# A minibinder against V-type proton ATPase subunit E

The target is V-type proton ATPase subunit E from Thermoanaerobacter pseudethanolicus.

Target sequence: MQGIAKIKEKIFEEATEQKNRIIEKAKKEAAEILEKARKQAVQLEAEAEKKAKKVAREEKRKILSIAELEERKRYLEAKQALINEAFVRAENKLLNLEPEKYRDLVYRMILAAAVDGNEEIIVSEADKEKITPELLERVNEALKKQGKAGNIRFSGEKRAIKGGFILKSATVEINCTFDYLLKVQREELETEVARILFEE

Starting binder: MSAASAVLRALLRLALALAAREQRGDSSEESREEAYRLAMSELEDSGDEPAKEELRRFFEELRR

Backbone model:
């Protein structure tokens, strides 16, 4: 009787121990799975944050670069507008010379531009009070002293001229209008104007 | 180009310099004299004394 009872009790104890070993092994494996998943989640979050910071930094750099280029463009456009205004104001200073000084300027310009002295001069309607027949007489006398024909005369042709004149012959036209003369020399003169306007 | 062309070029430079200085709000006599000196430098190498006198006359008119 004691021998059989001891054998049954031992079999039951071994089954209970085996049950407990299975449960503890399952708990240990579940804990390992959860810890591995936790470590992977932490790693994925760190990598995502690092990537997001890199993308944000690159995007901020790009936005700032574009804004800087746009600011430089607007600045250059404003500078160009101020330079253009200086050229307009300079033309107006020449147009608003006292009539005697305006005639003296035109006198020198005709003498410098005339080729053979047979040219016609085209002037604006507004300038006909300042560019007089007496001025042309002085010009023609001076041209004769230079050995030229001395036959500069008014043209009947009309053109949109603000100031200065055009000399024309059968073969050539010579533009001596103020806006044209400023335009031809603009590349050289613009540097000096910019220096005056923008340097201290 | 001729000596008359040099005077015209100096005059254009003078008119531009005066206009630009006035545009930035500088109407001082010192500023006008500086504009004149720079424009006159255009003629310094020419040796054309009549051209220099003509530029001086235009400066007197333009600064009014």
């Amino acid at each position: 009787m004691q021998g059989i009872a001891k054998i049954k009790e031992k079999i039951f104890e071994e089954a209970t121990e085996q049950k407990n070993r299975i449960i503890e092994k399952a708990k240990k494996e579940a804990a390992e799975i959860l810890e591995k998943a936790r470590k992977q989640a932490v790693q994925l979050e760190a990598e995502a944050e690092k990537k997001a910071k890199k993308v944000a930094r690159e995007e901020k750099r790009k936005i700032l670069s574009i804004a800087e280029l746009e600011e430089r463009k607007r600045y250059l456009e404003a500078k160009q507008a101020l330079i253009n205004e200086a050229f307009v104001r300079a033309e107006n200073k020449l147009l608003n010379l006292e009539p005697e000084k305006y005639r003296d300027l035109v006198y020198r310009m005709i003498l410098a531009a005339a080729v053979d002295g047979n040219e016609e001069i085209i002037v604006s309607e507004a300038d006909k009070e300042k560019i007089t027949p007496e001025l042309l007489e002085r010009v023609n006398e001076a041209l004769k002293k230079q050995g030229k024909a001395g036959n500069i005369r008014f043209s009947g042709e009309k053109r949109a001229i603000k100031g200065g004149f055009i000399l024309k012959s059968a073969t050539v036209e010579i533009n001596c209008t103020f806006d044209y003369l400023l335009k031809v020399q603009r590349e050289e003169l613009e540097t000096e104007v910019a220096r005056i306007l923008f340097e201290e | 180009m001729s000596a008359a062309s040099a005077v015209l070029r100096a005059l254009l430079r003078l008119a531009l310099a005066l206009a630009a200085r006035e545009q930035r709000g500088d109407s001082s006599e010192e500023s006008r004299e500086e504009a004149y000196r720079l424009a006159m430098s255009e003629l310094e190498d020419s040796g054309d004394e009549p051209a220099k006198e003509e530029l001086r006359r235009f400066f007197e008119e333009l600064r009014r």

Every structure and every effect on binding described here is computed rather than measured.

## Along helix 1

L12M+L16F, in the middle of the binder's first helix, is predicted to strongly disfavor binding. In the starting design, L12 rests on target L181 and L182, and L16 sits among target F87, A90, L182, L189 and V193. The mutant cannot be placed reliably. Both replacements are hydrophobic, so shape probably matters, though either could be responsible.

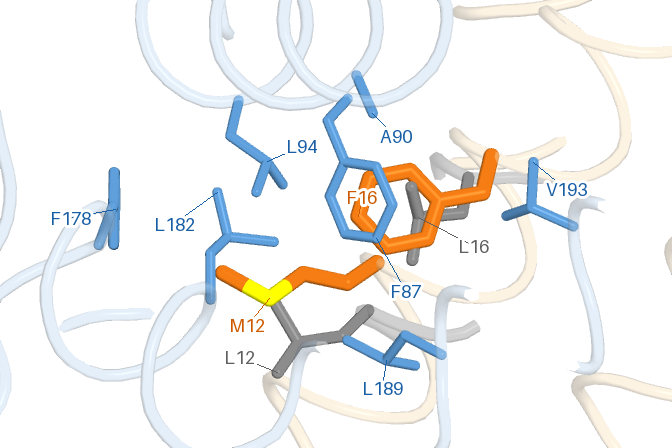
L16F and L12M near target F87, L182, L189 and V193, with old side chains gray, new ones orange and target residues blue. Dashes in these pictures mark polar contacts in a single prediction; the text counts only contacts that most of the models share.

Predicted binding under Q23V+E54R is preserved. Valine gives up the glutamine's hydrogen bonds to the target backbone at L82 and A86 but lies against the same patch. On helix 3, R54 replaces a like-charge pairing with target D104 by a salt bridge, while bringing positive charge beside target R108. These trades may cancel, and the starting design remains the current lead.

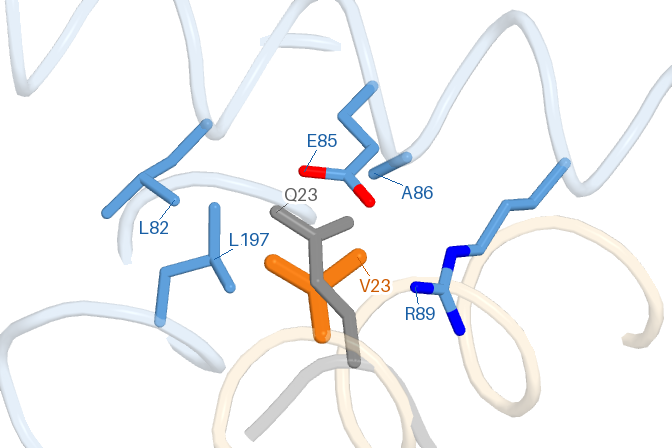
Q23V beside target L82, E85, A86, R89 and L197.

The A15W+R21I mutant, set against the current lead, is a much weaker predicted binder. Tryptophan keeps the alanine's contacts with target A90 and L94 and adds K93, while I21 nearly loses target I196. Contacts shift at the start of helix 1 too, suggesting that the large ring may displace the helix.

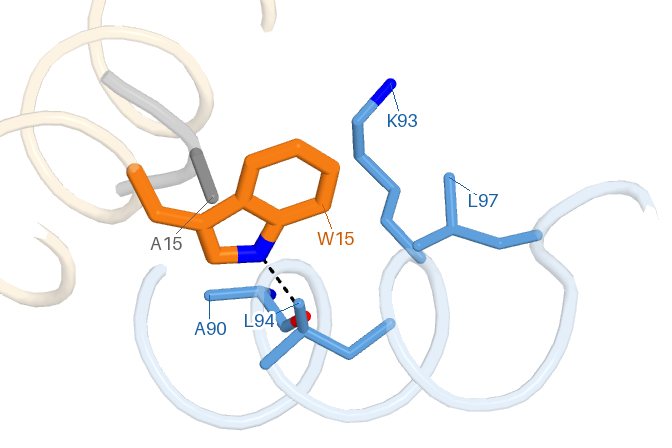
A15W against target A90, K93, L94 and L97.

Once S5T+Q23I is in the sequence, affinity is expected to be about unchanged. Binder position 5 makes no lasting contact either way. I23 drops the backbone hydrogen bonds but still covers target E85, A86, R89 and L197, so packing seems sufficient there. Neither change is kept.

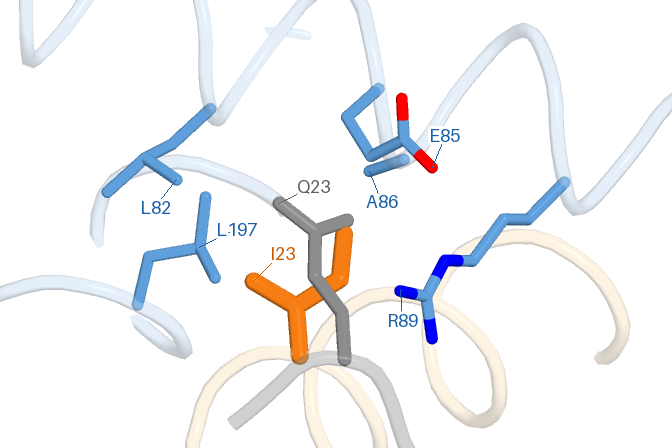
Q23I with target L82, E85, A86, R89 and L197.

L16N+E22Q heavily disfavors binding in the model, leaving no trustworthy arrangement of the complex. Asparagine puts a polar amide where leucine occupies the target's hydrophobic centre, and glutamine removes the charge that pairs with target K93. I suspect the lost leucine most, but this pair cannot establish that.

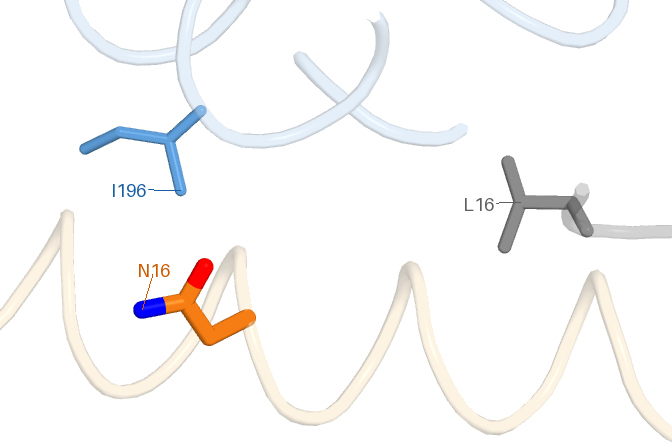
L16N with target I196, the old binder laid onto the new pose.

Computed binding under A4Y+A51W is severely impaired. Y4 reaches beyond target A112 to A113 and C176, and W51, from helix 3, also settles on A112. Meanwhile binder V7, L8 and R21 lose target R108, M109 and I196, respectively. The rings appear to gain their contacts at the expense of the existing fit.

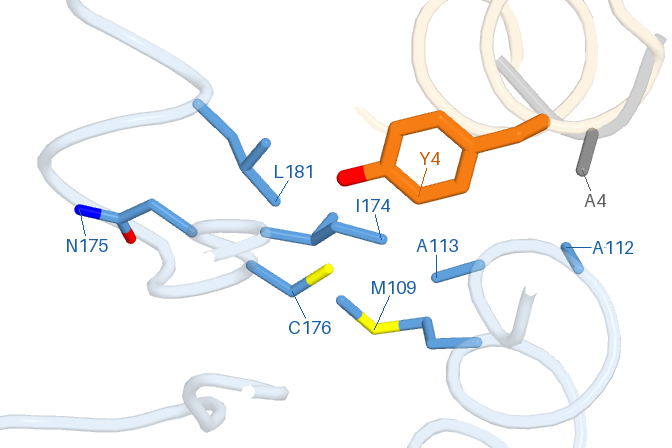
A4Y near target A112, A113 and C176, with the old binder superimposed on the new pose.

The A19E mutant is a far weaker predicted binder than the current lead. Alanine tucks against target R89 and A90. Glutamate forms salt bridges with target R89 and K93 but leaves A90, and binder V7, L8 and L11 lose packing further back along the helix. The site probably lacks room for a long, charged side chain, however complementary its neighbours.

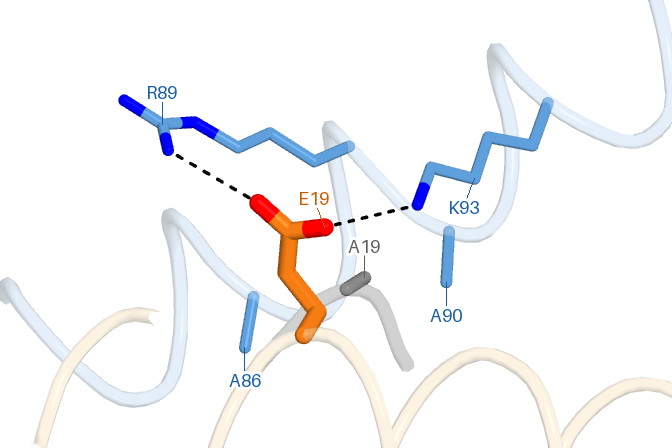
A19E among target A86, R89, A90 and K93.

With L12S+R21V in place, affinity is expected to be much lower. Serine exchanges the leucine's packing against target L181 and L182 for a hydrogen bond to Q185, and V21 only grazes target I196. The polar contact is likely poor compensation for the lost packing.

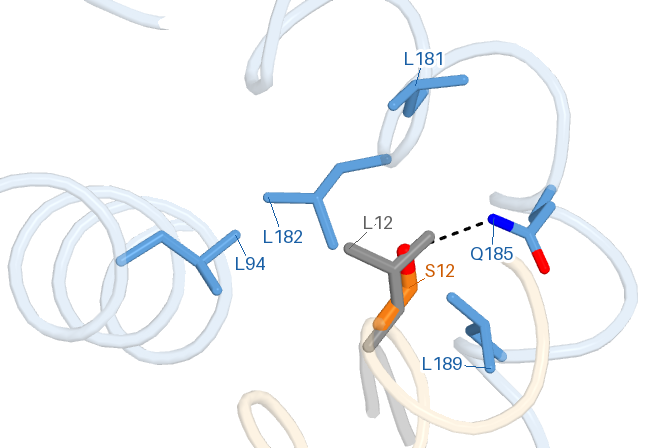
L12S near target L181, L182, Q185 and L189.

## Helix 3 and its charged neighbours

E61D, on helix 3, is predicted to favor binding, and this mutant becomes the current lead. Aspartate keeps the contacts with target L97 and E98, including the hydrogen bond to the E98 backbone, and adds packing against target K101. The like charge of E98 is still close, so a better fit near the lysine is a likelier explanation than relief of repulsion.

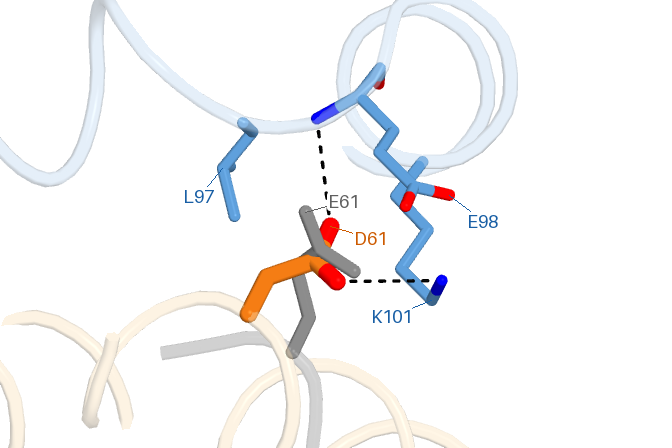
E61D beside target L97, E98 and K101.

Modelled binding under L11I+E54D is preserved, and neither change is carried forward. On helix 1, I11 holds target L105 but lets go of L94. On helix 3, D54 maintains the salt bridge that E54 makes with target R108 in the current lead, so either acid seems to serve.

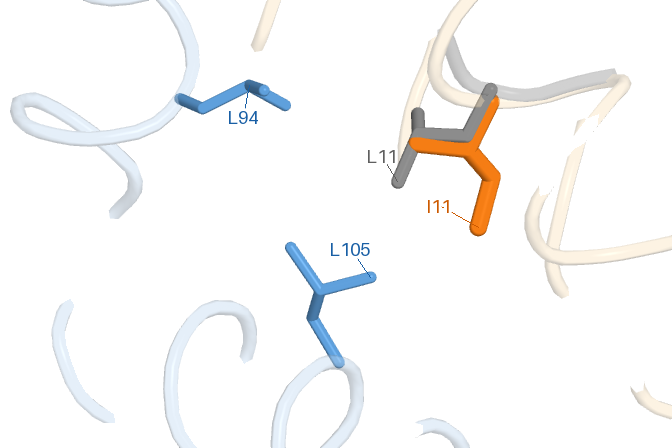
L11I with target L94 and L105.

The E54R mutant, set against the current lead, is a much weaker predicted binder. It has no dependable pose, and the reversal removes the acid that pairs with target R108. Yet the same change is tolerated alongside Q23V in the starting design, where that bridge is absent. Its cost may therefore depend on the background, or be offset by Q23V.

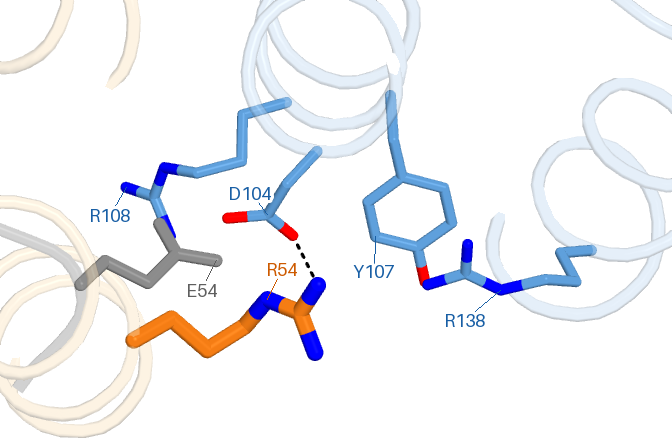
E54R near target D104, Y107, R108 and R138.

## The N-terminus and the hydrophobic centre

Once M1S is in the sequence, computed affinity is essentially unchanged, and the current lead stands. The binder's terminal methionine has no stable partner, and serine only brushes target L111 and A112, so there seems little to gain or lose.

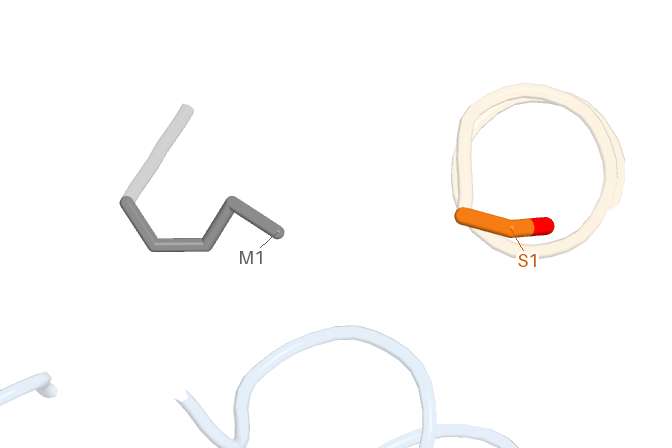
M1S, with the old binder laid onto the new pose and no target residue near enough to draw.

L16F+L62I is predicted to disfavor binding sharply. In the current lead, L16 nestles among target F87, A90, L189 and V193, and L62, on helix 3, lies against target K93 and L97. The mutant finds no convincing placement. Both pairs containing L16F behave this way, which suggests the ring fits poorly, although it is never tested alone.

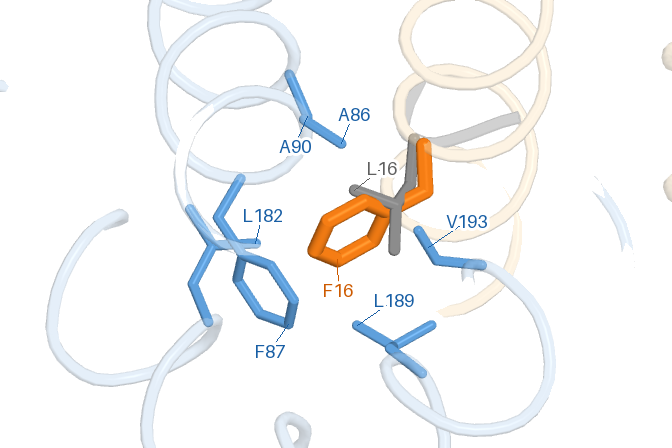
L16F among target F87, A90, L182, L189 and V193.

Predicted binding under M1I is preserved. Like methionine, isoleucine makes no persistent contact from the binder's terminus. Contacts shift elsewhere without evident benefit, and the change is not kept.

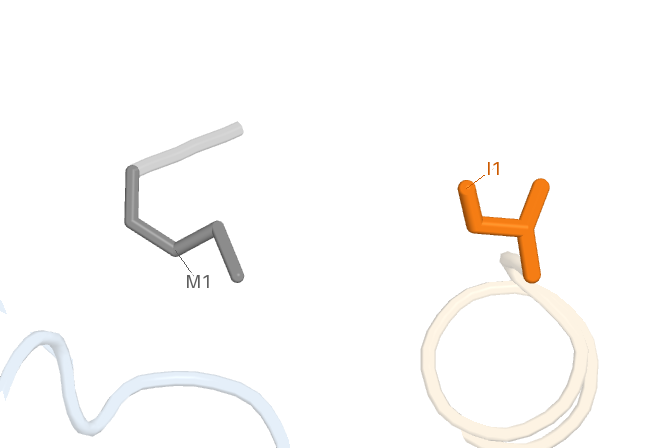
M1I, with the old binder overlaid on the new pose and no target residue within drawing range.

## The flanks of the interface

The Q23V+F58Y mutant is a stronger predicted binder and takes over as the current lead. V23 again trades backbone hydrogen bonds for packing that includes target L82, while nearby binder E22 gains a salt bridge to target R89. On helix 3, Y58 keeps the ring's contacts with target L97, K101 and L105 and adds a hydrogen bond to the L105 backbone. The hydroxyl is an appealing explanation, but the gain belongs to the pair.

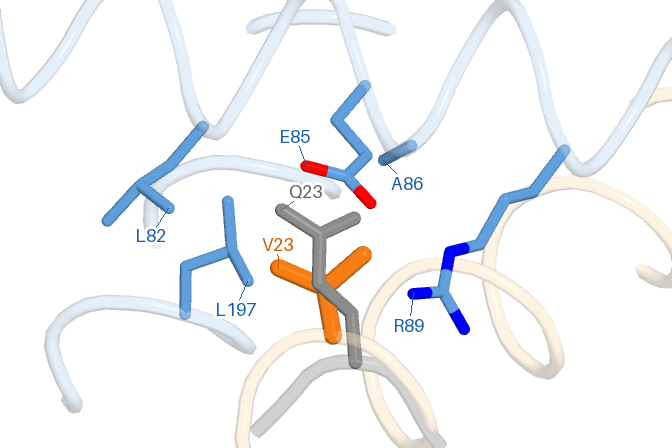
Q23V against target L82, E85, A86, R89 and L197.

With A4D+A17M added, affinity is expected to stay about the same. D4 adds a salt bridge to its contact with target R108, and M17 extends onto target E192 and I196, which alanine hardly reaches. However, binder L8 comes away from target M109 and L181, perhaps cancelling the benefit. Neither change is retained.

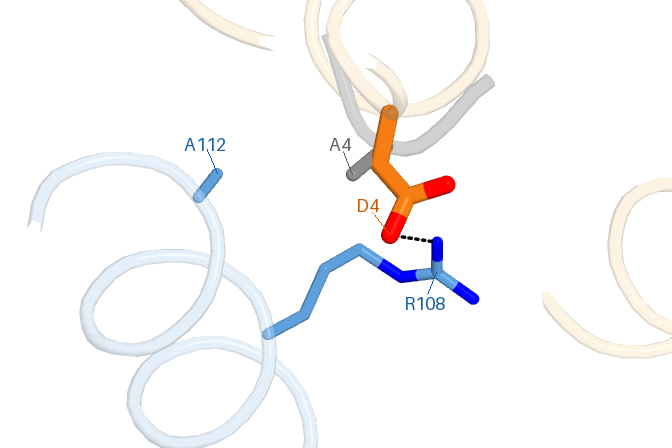
D4, introduced by A4D, near target R108 and A112.

L11V+R21Y, both on helix 1, favors binding in the model, making this mutant the current lead. V11 keeps target L105 but loses L94, and Y21 lies on target I196 as arginine does. A flat ring may cover that isoleucine better, and binder R24 and L38 gain packing against target L197 and E192. Still, the contacts do not clearly explain the improvement.

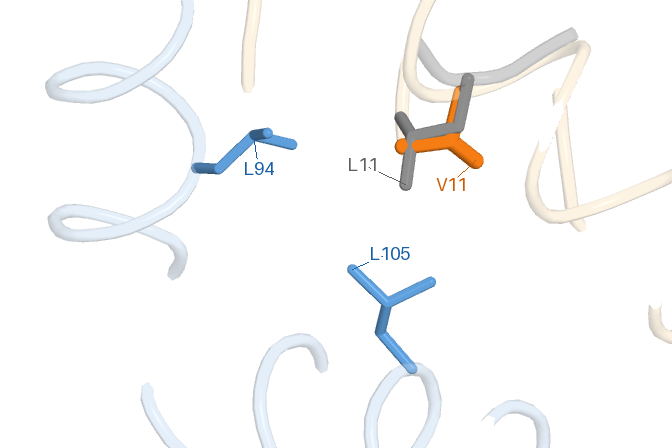
L11V beside target L94 and L105.

Predicted binding under A4W+A19N is greatly impaired, with no reliable model of the complex. In the current lead, A4 touches target R108, and A19 fits against target A86, R89 and A90. Both replacements are larger, and crowding would be consistent with the A19E and A4Y+A51W mutants.

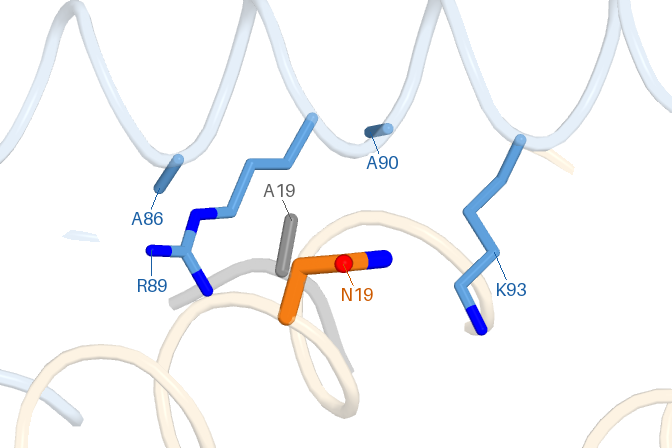
A19N near target A86, R89, A90 and K93.

## The assembled interface

The best design carries E61D+Q23V+F58Y+L11V+R21Y. Its interface is modelled with confidence, and it is predicted to bind far better than the starting design.

Final binder: MSAASAVLRAVLRLALALAAYEVRGDSSEESREEAYRLAMSELEDSGDEPAKEELRRYFEDLRR

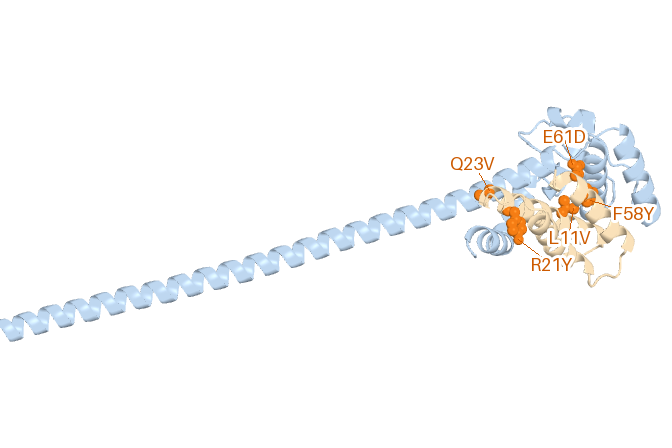
The final complex, with the target pale blue, the binder pale orange and side chains that differ from the start as orange spheres.

The predictions favor a closely seated helix 1, with leucines at binder positions 12 and 16 facing the target's hydrophobic surface around F87, L182, L189 and V193, and alanines at 15 and 19 against target A90. Position 11 accepts several aliphatic residues against target L105. Toward the helix's end, the favored combination is tyrosine at 21 on target I196, glutamate at 22 near target R89 and K93, and valine at 23, where hydrogen bonds appear dispensable.

On helix 3, they favor an acid at 54 facing target R108, tyrosine at 58 against target L97, K101 and L105, and aspartate at 61 beside target K101. Of the retained changes, only E61D shows its benefit alone.

The predictions argue against glutamate at binder position 19 and against reversing the charge at 54 where it pairs with target R108. On the less direct evidence of paired changes, they also discourage polar residues at 12 or 16 and aromatic rings at 4, 15, 16 or 51. New contacts seem worthwhile only if helix 1 keeps its close fit.